# An antibody Fv against a DUF3343 protein

The target, a DUF3343 domain-containing protein from an Oscillospiraceae bacterium: MQRYCFTFRSITSAMQAQTLLKQAGIPAALMRTPSELRTHGCGYCLSVGEKSYFASESILMQGEKRYQKSYQRTEHGSWQEVEA

The starting Fv: VH: QVQLVQSGAEVKKPGSSVKVSCKASGGTFSNVVFGWVRQAPGQGLEWVGSVLPILGTANYARKFQGRVTITADKSSNIAYMELTSLRFEDTAVYYCARDPFEVDEDDPDDYVITLDVWGQGTTVTVSS VL: QSALTQPPSASGSPGQSVTISCTGTYNDVGDFDYVSWYQQHAGKVPKLMIFEVNIRLSGVPDRFSGSKSGNTASLTVSGLQAEDEADYYCSSSDKKKKTAVFGGGTKLTVL

Folding the sequences together gives this model.
């Protein structure tokens, strides 16, 4: 199953975003940002399933964008930034 | 919201064993580290060991090696700590605690022990 | 176990700053990247305040800050308040061995 993650600079913003997704019925795993992505300055991420990505993006962009970037795990096991 | 509820207080004789349970709810179980920490009366915190349920492997402080077994039952979301050959100095409150971060299933060895959510503690009293 | 040494006590007056040290006794500087700080009020369960040296957990006031230099980690409590009176424990996690250790604890008294 493909996974997506939303990256955050702070644990506080990551946990707040996790709460918003949970309130909408979307499970999101709090993780340390994968090592290949850590050079982008964000230490935390929320991982969601493929079917939840667009709903999660919509929720986290309401008003202010709550995350820095989003990434999709490729079939080769690496991460690629999601294009709008 | 993640909660950890531990089994009730135990009074044990020297030389016996105790098994403390820790029921996790409100979060994932398999992909997070569960740790066990004890505190003797009037003393500091002491790490006993931990388990990552998806790997089933546990690691123990050297002091407890050979007397402690830490396990996890993924079907019931319960972590256990069993301490054998009890001594008077094992009298303590035993806490279970949960790491705030899920490990990546594709790289399950990429973790450290950080203990965010704590159970209420289980008092174990060893007396004759 | 002698891995982490903390002063047994520290004190300050309301509004002041107090720093609590946590010193490793072996050369684990690389592994000393995974230091956490826990607060424990009397009769309560421990509460994680800071992890990975200087990262505050959600809901922890910004007057709590962490740092390290060499093999010594420090917790600084600025703008000291009566509710900060508690025991404070450092902990270090070894990523390779998958083990952890706690310091002996520091009783912080607000005067």
């Amino acid at each position: 199953m493909q996974r997506y993650c939303f990256t955050f600079r702070s644990i506080t913003s990551a946990m707040q975003a996790q709460t918003l997704l949970k309130q909408a019925g979307i499970p999101a795993a709090l993780m340390r940002t994968p090592s290949e992505l850590r050079t982008h300055g964000c230490g935390y991420c929320l991982s969601v399933g493929e079917k939840s990505y667009f709903a999660s993006e919509s929720i986290l962009m309401q008003g202010e964008k709550r995350y820095q970037k989003s990434y999709q795990r490729t079939e080769h096991g690496s991460w690629q930034e999601v294009e709008a | 919201q993640v909660q950890l509820v531990q089994s009730g207080a135990e009074v044990k004789k020297p030389g016996s064993s105790v098994k403390v349970s820790c029921k996790a709810s409100g979060g994932t179980f398999s992909n997070v580290v569960f740790g066990w920490v004890r505190q003797a009366p009037g003393q500091g915190l002491e790490w006993v060991g931990s388990v990552l349920p998806i790997l089933g492997t546990a690691n123990y402080a050297r002091k407890f090696q050979g007397r402690v077994t830490i396990t996890a039952d993924k079907s019931s979301n319960i972590a256990y700590m069993e301490l054998t050959s009890l001594r008077f100095e094992d009298t303590a409150v035993y806490y279970c605690a949960r790491d705030p971060f899920e490990v990546d299933e594709d790289d399950p060895d990429d973790y450290v022990i950080t203990l965010d959510v704590w159970g209420q503690g289980t008092t174990v009293t060893v007396s004759s | 176990q002698s891995a982490l040494t903390q002063p047994p006590s520290a004190s300050g007056s309301p509004g002041q700053s107090v720093t609590i040290s946590c010193t490793g006794t072996y050369n684990d500087v690389g592994d000393f990247d995974y230091v956490s700080w826990y607060q424990q009020h009397a009769g309560k369960v421990p509460k994680l305040m800071i992890f990975e040296v200087n990262i505050r957990l959600s809901g922890v006031p910004d007057r709590f800050s962490g740092s390290k230099s060499g093999n010594t980690a420090s917790l600084t409590v600025s703008g000291l308040q009566a509710e900060d009176e508690a025991d404070y424990y450092c902990s270090s996690s070894d990523k390779k061995k998958k083990t952890a250790v706690f310091g002996g604890g520091t009783k912080l008294t607000v005067l």

Antibody residues are marked HC (heavy chain) or LC (light chain) and numbered sequentially along each chain; unmarked residues are the target's. All structures and binding effects here are computed rather than measured, and may be mistaken.

The site centres on a strand running from Ala29 to Arg32, together with Tyr44 and the helical residues Ile11 and Met15. Arg3 and Arg73 add positive charge. CDR-H3 lies against the strand and reaches these two arginines, while CDR-L2 and an adjoining framework residue meet the helix, Arg32 and Tyr44. Each variant is made from, and compared with, the current lead, initially the starting Fv.

## HC F101G

HC F101G is predicted to be harmful. HC Phe101, in CDR-H3, rests against Ile11, Leu30, Met31, Arg32 and Tyr44. Glycine removes the side chain and loosens the backbone, and no reliable pose emerges, suggesting that the ring anchors the loop.

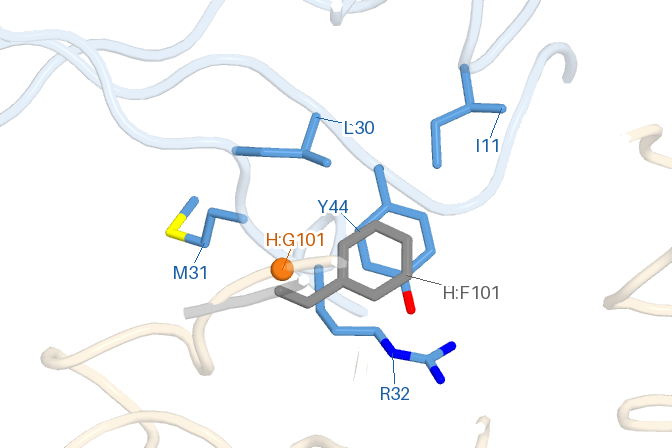
HC F101G beside Ile11, Leu30, Met31, Arg32 and Tyr44, with the old side chain gray, the new one orange and target residues blue. Throughout, dashed lines are the polar contacts of just the one model drawn; the text follows the consensus of the predictions, so the two can differ.

## LC F51R

The framework edit LC F51R is also predicted to be harmful. LC Phe51 covers Ile11 and Tyr44; with arginine, the antibody's placement becomes uncertain. A positive charge probably suits neither this nonpolar surface nor the nearby Arg32.

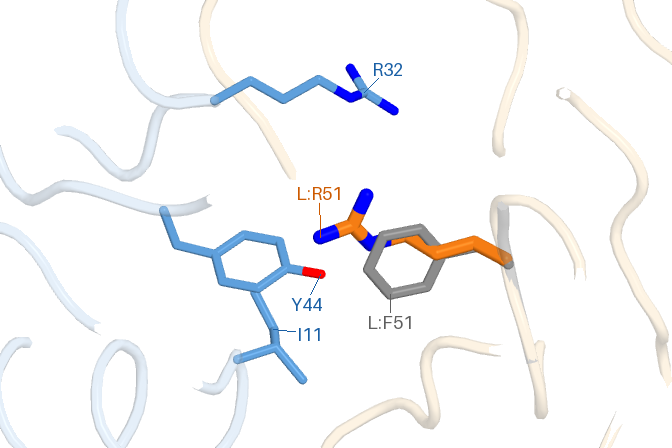
LC F51R laid onto the earlier pose, with Ile11, Arg32 and Tyr44.

## HC F101V

For HC F101V, the prediction is harmful, and again the pose is unresolved. Valine is hydrophobic but short and branched, and probably cannot span the surface from Ile11 to Tyr44 as the ring does.

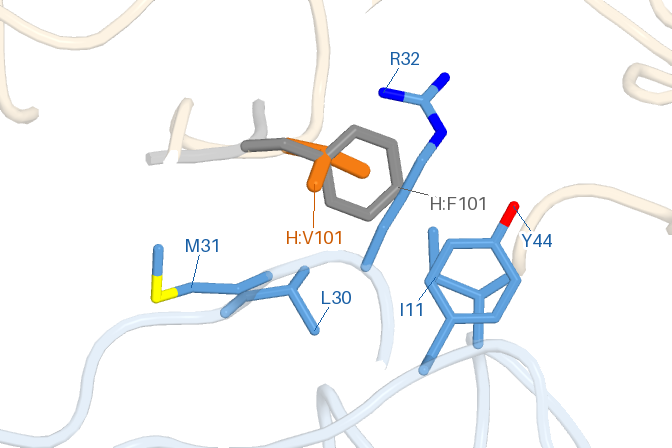
HC F101V with Ile11, Leu30, Met31, Arg32 and Tyr44.

## HC E102T/LC V29D

The pair HC E102T/LC V29D is predicted to be harmless, though no improvement, and is not kept. Like the glutamate it replaces, HC Thr102 touches Ala29 and forms a main-chain hydrogen bond with Leu30, which needs no particular side chain. LC position 29, in CDR-L1, makes no lasting target contact in either form.

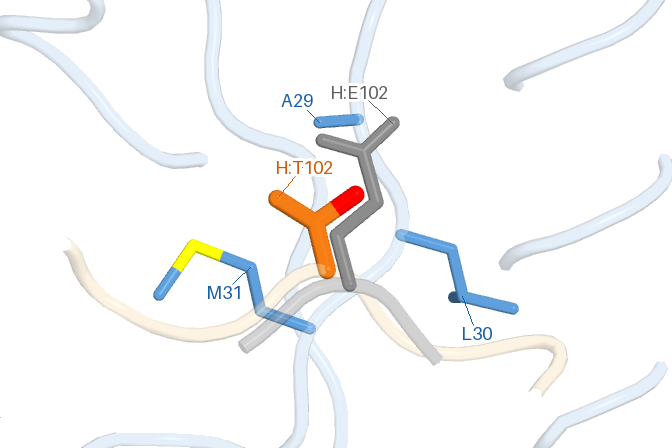
HC E102T with Ala29, Leu30 and Met31.

## HC F101R/HC D110E

HC F101R/HC D110E is predicted to be very harmful, leaving no dependable pose. HC Asp110 has no persistent contact to lose, so the likelier cause is the exchange of the central ring for a positive charge beside Arg32, although the edits are not tested separately.

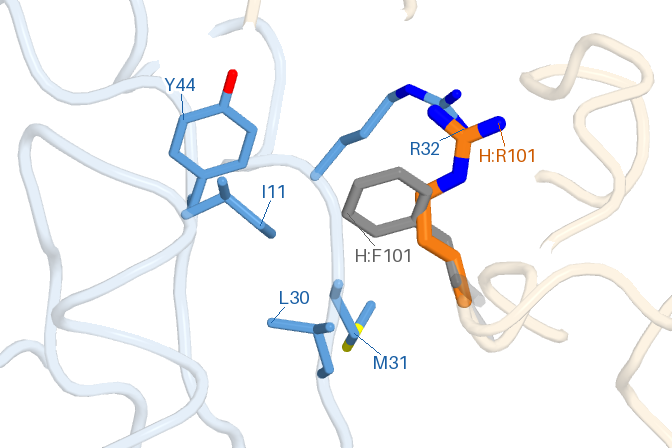
HC F101R laid onto the earlier pose, with Ile11, Leu30, Met31, Arg32 and Tyr44.

## HC D104N/LC E52R

Together, HC D104N/LC E52R are predicted to be harmful. In the current lead, HC Asp104 lies on Met31 and forms a salt bridge with Arg73, while LC Glu52, in CDR-L2, forms one with Arg32. One charge is neutralized and the other reversed; either change could explain why the complex can no longer be placed with confidence.

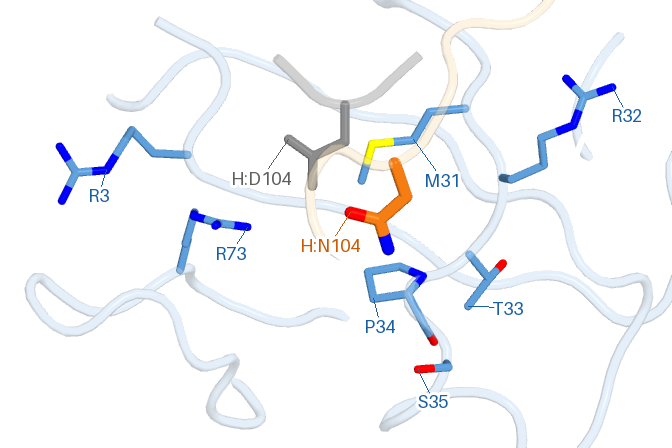
HC D104N with surrounding target residues, including Met31, Arg32 and Arg73.

## HC D106Y/LC E52D

HC D106Y/LC E52D is predicted to be very helpful and becomes the current lead. HC Asp106 gives up salt bridges with Arg3 and Arg73, and the tyrosine instead lies against Arg73 and Gly77. The shorter LC Asp52 keeps the bridge to Arg32. The main chain of HC Val103 and HC Glu105 also gains hydrogen bonds to Gln2.

Exposed salt bridges often contribute little because water competes for both charges, so a broad ring and a better-seated loop may be worth more. The credit cannot be divided between the two edits.

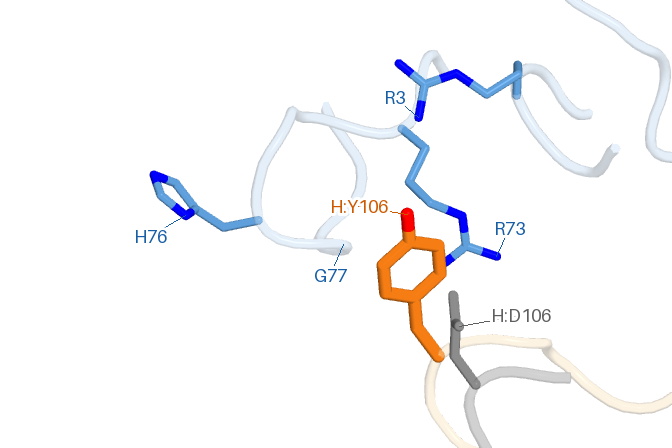
HC D106Y with Arg3, Arg73, His76 and Gly77.

## HC Y106T/HC T114D

The variant HC Y106T/HC T114D is predicted to be very harmful. HC Thr106 leaves Arg73 and Gly77 and only grazes Arg3. HC Asp114, also in CDR-H3, turns a hydrogen bond with Arg32 into a salt bridge, but the pose shifts, and HC Phe101 loses Ile11 and Leu30. The added charge pair apparently cannot make up for the lost packing.

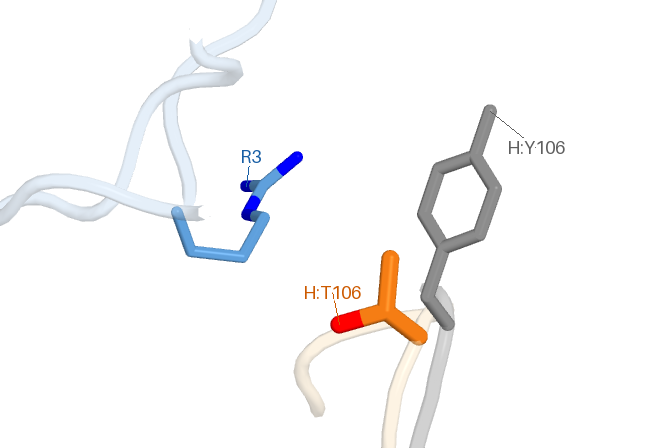
HC Y106T near Arg3, with the old binder laid onto the new pose.

## HC F101I/HC D104H

A very harmful effect is predicted for HC F101I/HC D104H. HC Ile101 retains the ring's partners except Ile11. HC His104 touches Met31 and Pro34 and hydrogen-bonds to the Arg32 backbone, but the salt bridge with Arg73 is gone. Contacts with Gln2, Gly77 and Met15 are lost elsewhere, suggesting a looser fit overall.

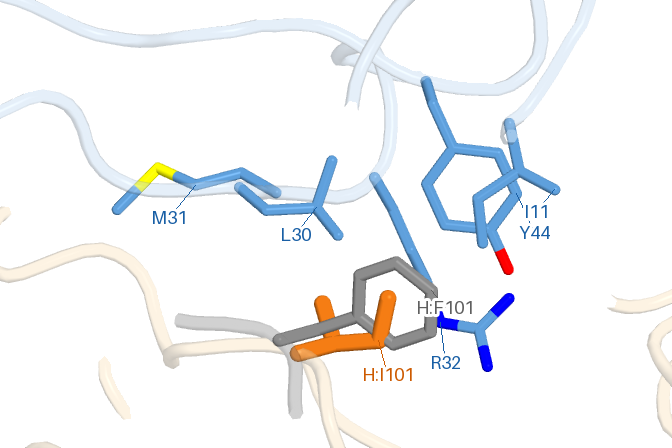
HC F101I with Ile11, Leu30, Met31, Arg32 and Tyr44.

## HC E102L/LC S58Y

HC E102L/LC S58Y is predicted to be harmful. HC Leu102 keeps the main-chain bond to Leu30 and adds contact with Met31, but cannot form the hydrogen bond that the glutamate now makes to Gln2. In CDR-L2, LC Tyr58 extends the serine's contact with Met15 to Thr12 and Gln16. The lost polar bond may matter, but the contacts do not clearly explain the result.

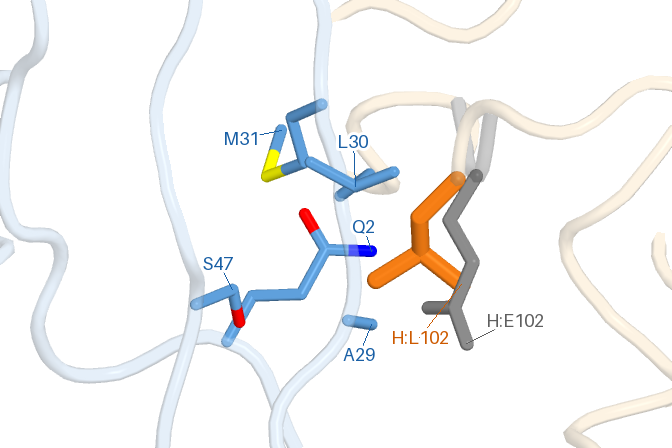
HC E102L with Gln2, Ala29, Leu30, Met31 and Ser47.

## HC P100E/LC F51G

The prediction for HC P100E/LC F51G is harmful. At HC position 100, in CDR-H3, glutamate only brushes Leu30, as proline does. LC Gly51 gives up the packing on Ile11 and Tyr44, and uncovering that surface is the more evident cost.

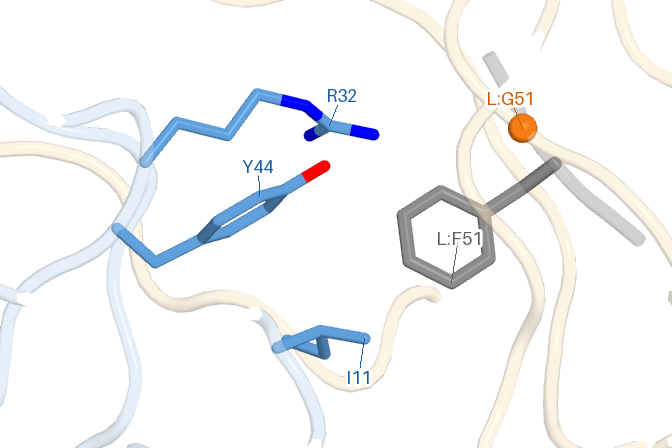
LC F51G with Ile11, Arg32 and Tyr44.

## HC V103L/LC F51K

HC V103L/LC F51K is predicted to be very harmful and yields no trustworthy pose. HC Val103 bonds to Gln2 through its backbone, which leucine could in principle also do. Lysine, like arginine earlier, replaces the LC ring with a positive charge, making it the stronger suspect.

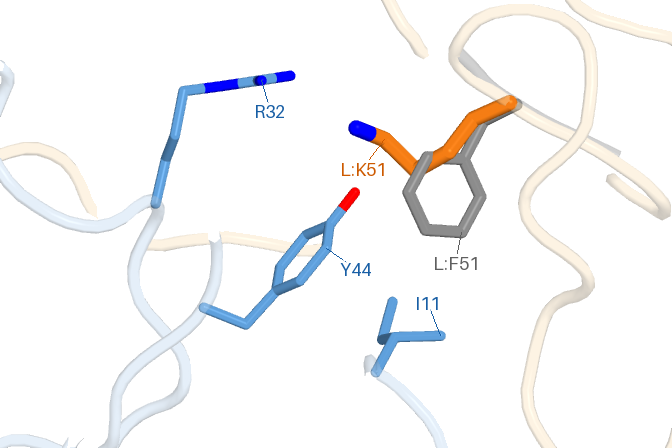
LC F51K with Ile11, Arg32 and Tyr44.

## HC F101I/HC Y106N

Combining HC F101I/HC Y106N is predicted to be very harmful, with the binding mode left uncertain. CDR-H3 loses both the ring on the central patch and the ring against Arg73 and Gly77. The smaller replacements probably cover too little of either surface.

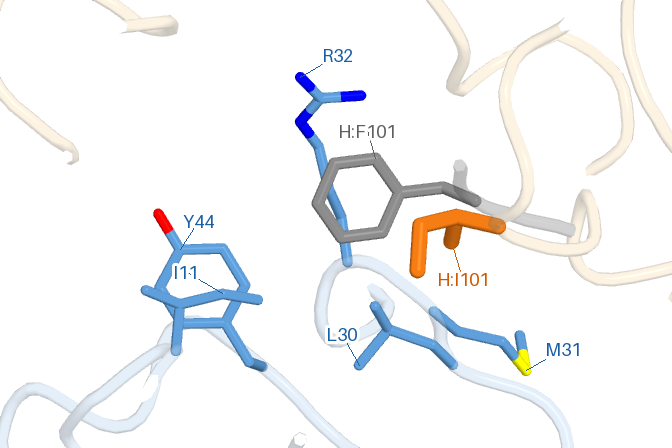
HC F101I laid onto the earlier pose, with Ile11, Leu30, Met31, Arg32 and Tyr44.

## LC F51W/LC L57M

LC F51W/LC L57M is predicted to be very harmful. LC Trp51 leaves Ile11 for Arg32 and Gly43, while still touching Tyr44 and now hydrogen-bonding to it. LC position 57, in CDR-L2, trades a faint contact with Met15 for one with Tyr44. New salt bridges form to Arg3 and Arg38, but the antibody moves and HC Phe101 comes off Ile11 and Leu30. The indole may be too large for the original arrangement.

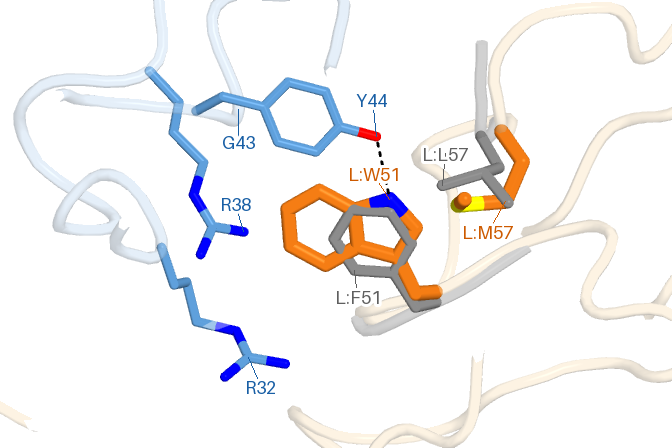
LC F51W/LC L57M with Arg32, Arg38, Gly43 and Tyr44, the old binder laid onto the new pose.

## HC F101Y/HC V112Q

The CDR-H3 pair HC F101Y/HC V112Q is predicted to be very harmful, and no pose is convincing. Tyrosine adds only a hydroxyl, which may lack room or a bonding partner in the patch around Ile11 and Leu30. HC Val112 scarcely reaches Arg32, but glutamine there could also disturb the loop.

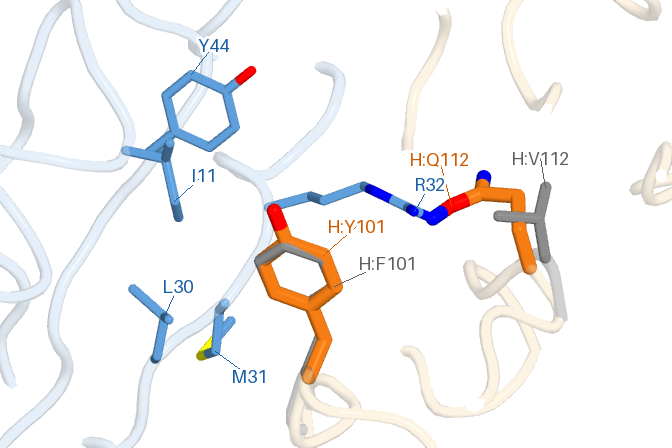
HC F101Y/HC V112Q with Ile11, Leu30, Met31, Arg32 and Tyr44.

## LC I55M

On its own, LC I55M is predicted to be helpful, and it joins the current lead. LC Ile55, in CDR-L2, by now packs only on Ile11, whereas methionine reaches Tyr44 as well. LC Asp52 gains a hydrogen bond to Tyr44, and HC Val112 closes on Arg32. The longer, flexible side chain seems to fill out the edge of the hydrophobic patch.

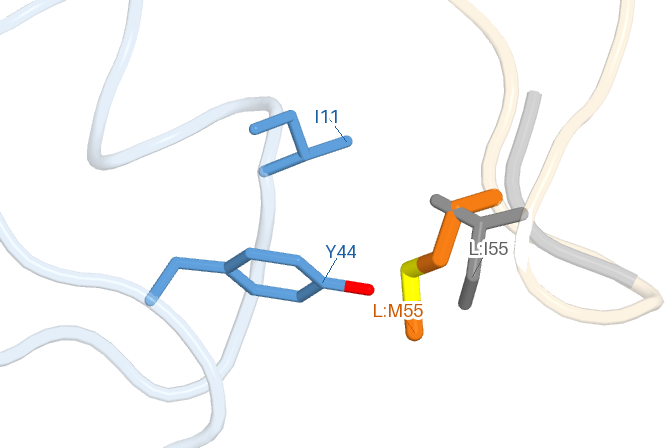
LC I55M with Ile11 and Tyr44.

## HC S30N/HC P100L

HC S30N/HC P100L is predicted to be helpful, and both edits are carried forward. HC Leu100 packs against Leu30, which proline and glutamate hardly reach. LC Tyr34 gains contact with Arg32 as HC Val112 loses it. HC position 30, in CDR-H1, has no stable target contact before or after, so the leucine is the likelier, though unproven, source of the gain.

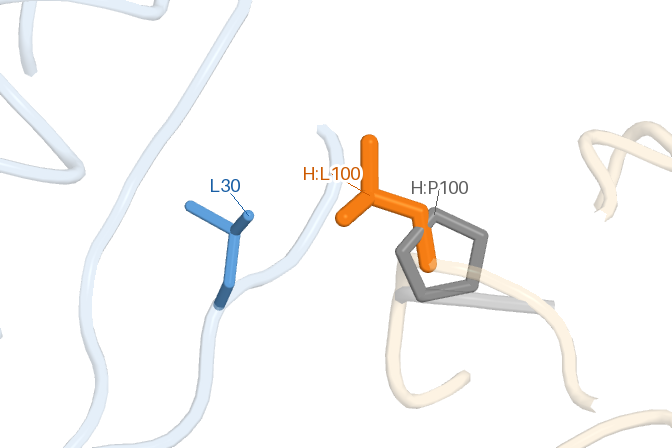
HC P100L with Leu30.

## HC Y106L/LC K97L

HC Y106L/LC K97L is predicted to be harmless, with no clear change, so the current lead stays. HC Leu106 keeps the contact with Arg73 but not Gly77, and LC position 97, in CDR-L3, makes no regular contact either way. Nonpolar bulk against Arg73 may therefore matter more than an aromatic ring.

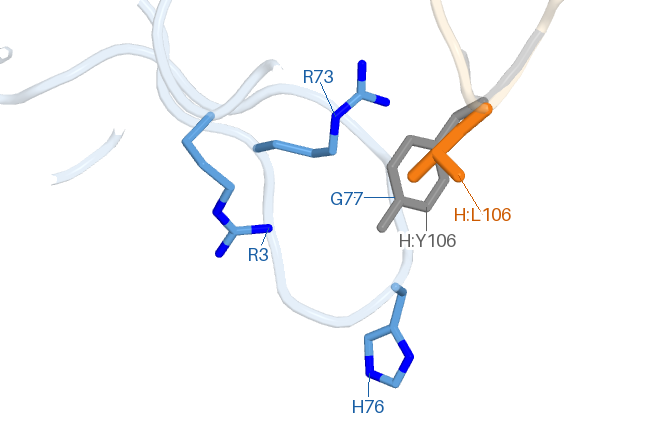
HC Y106L with Arg3, Arg73, His76 and Gly77.

## The resulting design

The best design carries HC S30N/HC P100L/HC D106Y/LC E52D/LC I55M. It is predicted to bind far better than the starting Fv, with a confidently modelled interface, although LC Lys95 sits near the like charge of Arg38.

Its sequence: VH: QVQLVQSGAEVKKPGSSVKVSCKASGGTFNNVVFGWVRQAPGQGLEWVGSVLPILGTANYARKFQGRVTITADKSSNIAYMELTSLRFEDTAVYYCARDLFEVDEYDPDDYVITLDVWGQGTTVTVSS VL: QSALTQPPSASGSPGQSVTISCTGTYNDVGDFDYVSWYQQHAGKVPKLMIFDVNMRLSGVPDRFSGSKSGNTASLTVSGLQAEDEADYYCSSSDKKKKTAVFGGGTKLTVL

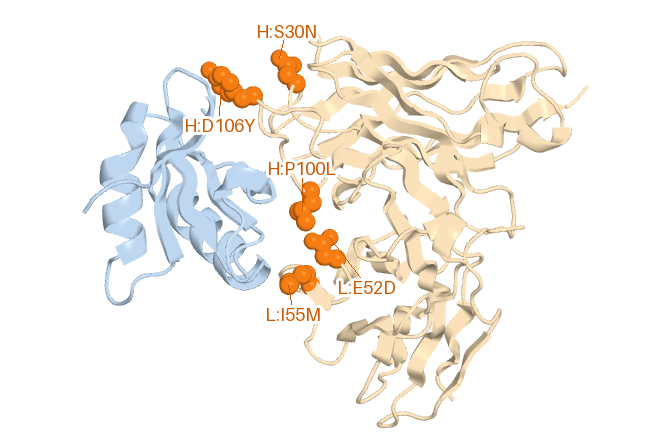
The whole final complex, target pale blue and binder pale orange, with side chains that differ from the start as orange spheres.

## What the target wants

The predictions favor phenylalanine at both HC 101 and LC 51, covering the patch around Ile11 and Tyr44. Every variant replacing either ring fares worse, even with another aromatic, though many carry a second edit. Around this core, they favor methionine at LC 55, leucine at HC 100 against Leu30, and a bulky, largely nonpolar residue such as tyrosine or leucine at HC 106 against Arg73.

The favored polar contacts come from aspartates at LC 52 and HC 104, facing Arg32 and Arg73, and from the CDR-H3 backbone, bonded to Leu30 and Gln2. HC 102 tolerates threonine in the starting design, but its glutamate later reaches Gln2.

The predictions argue against positive charges near Arg32, small polar residues at HC 106, and extra salt bridges gained at the price of moving HC Phe101 off Ile11 and Leu30.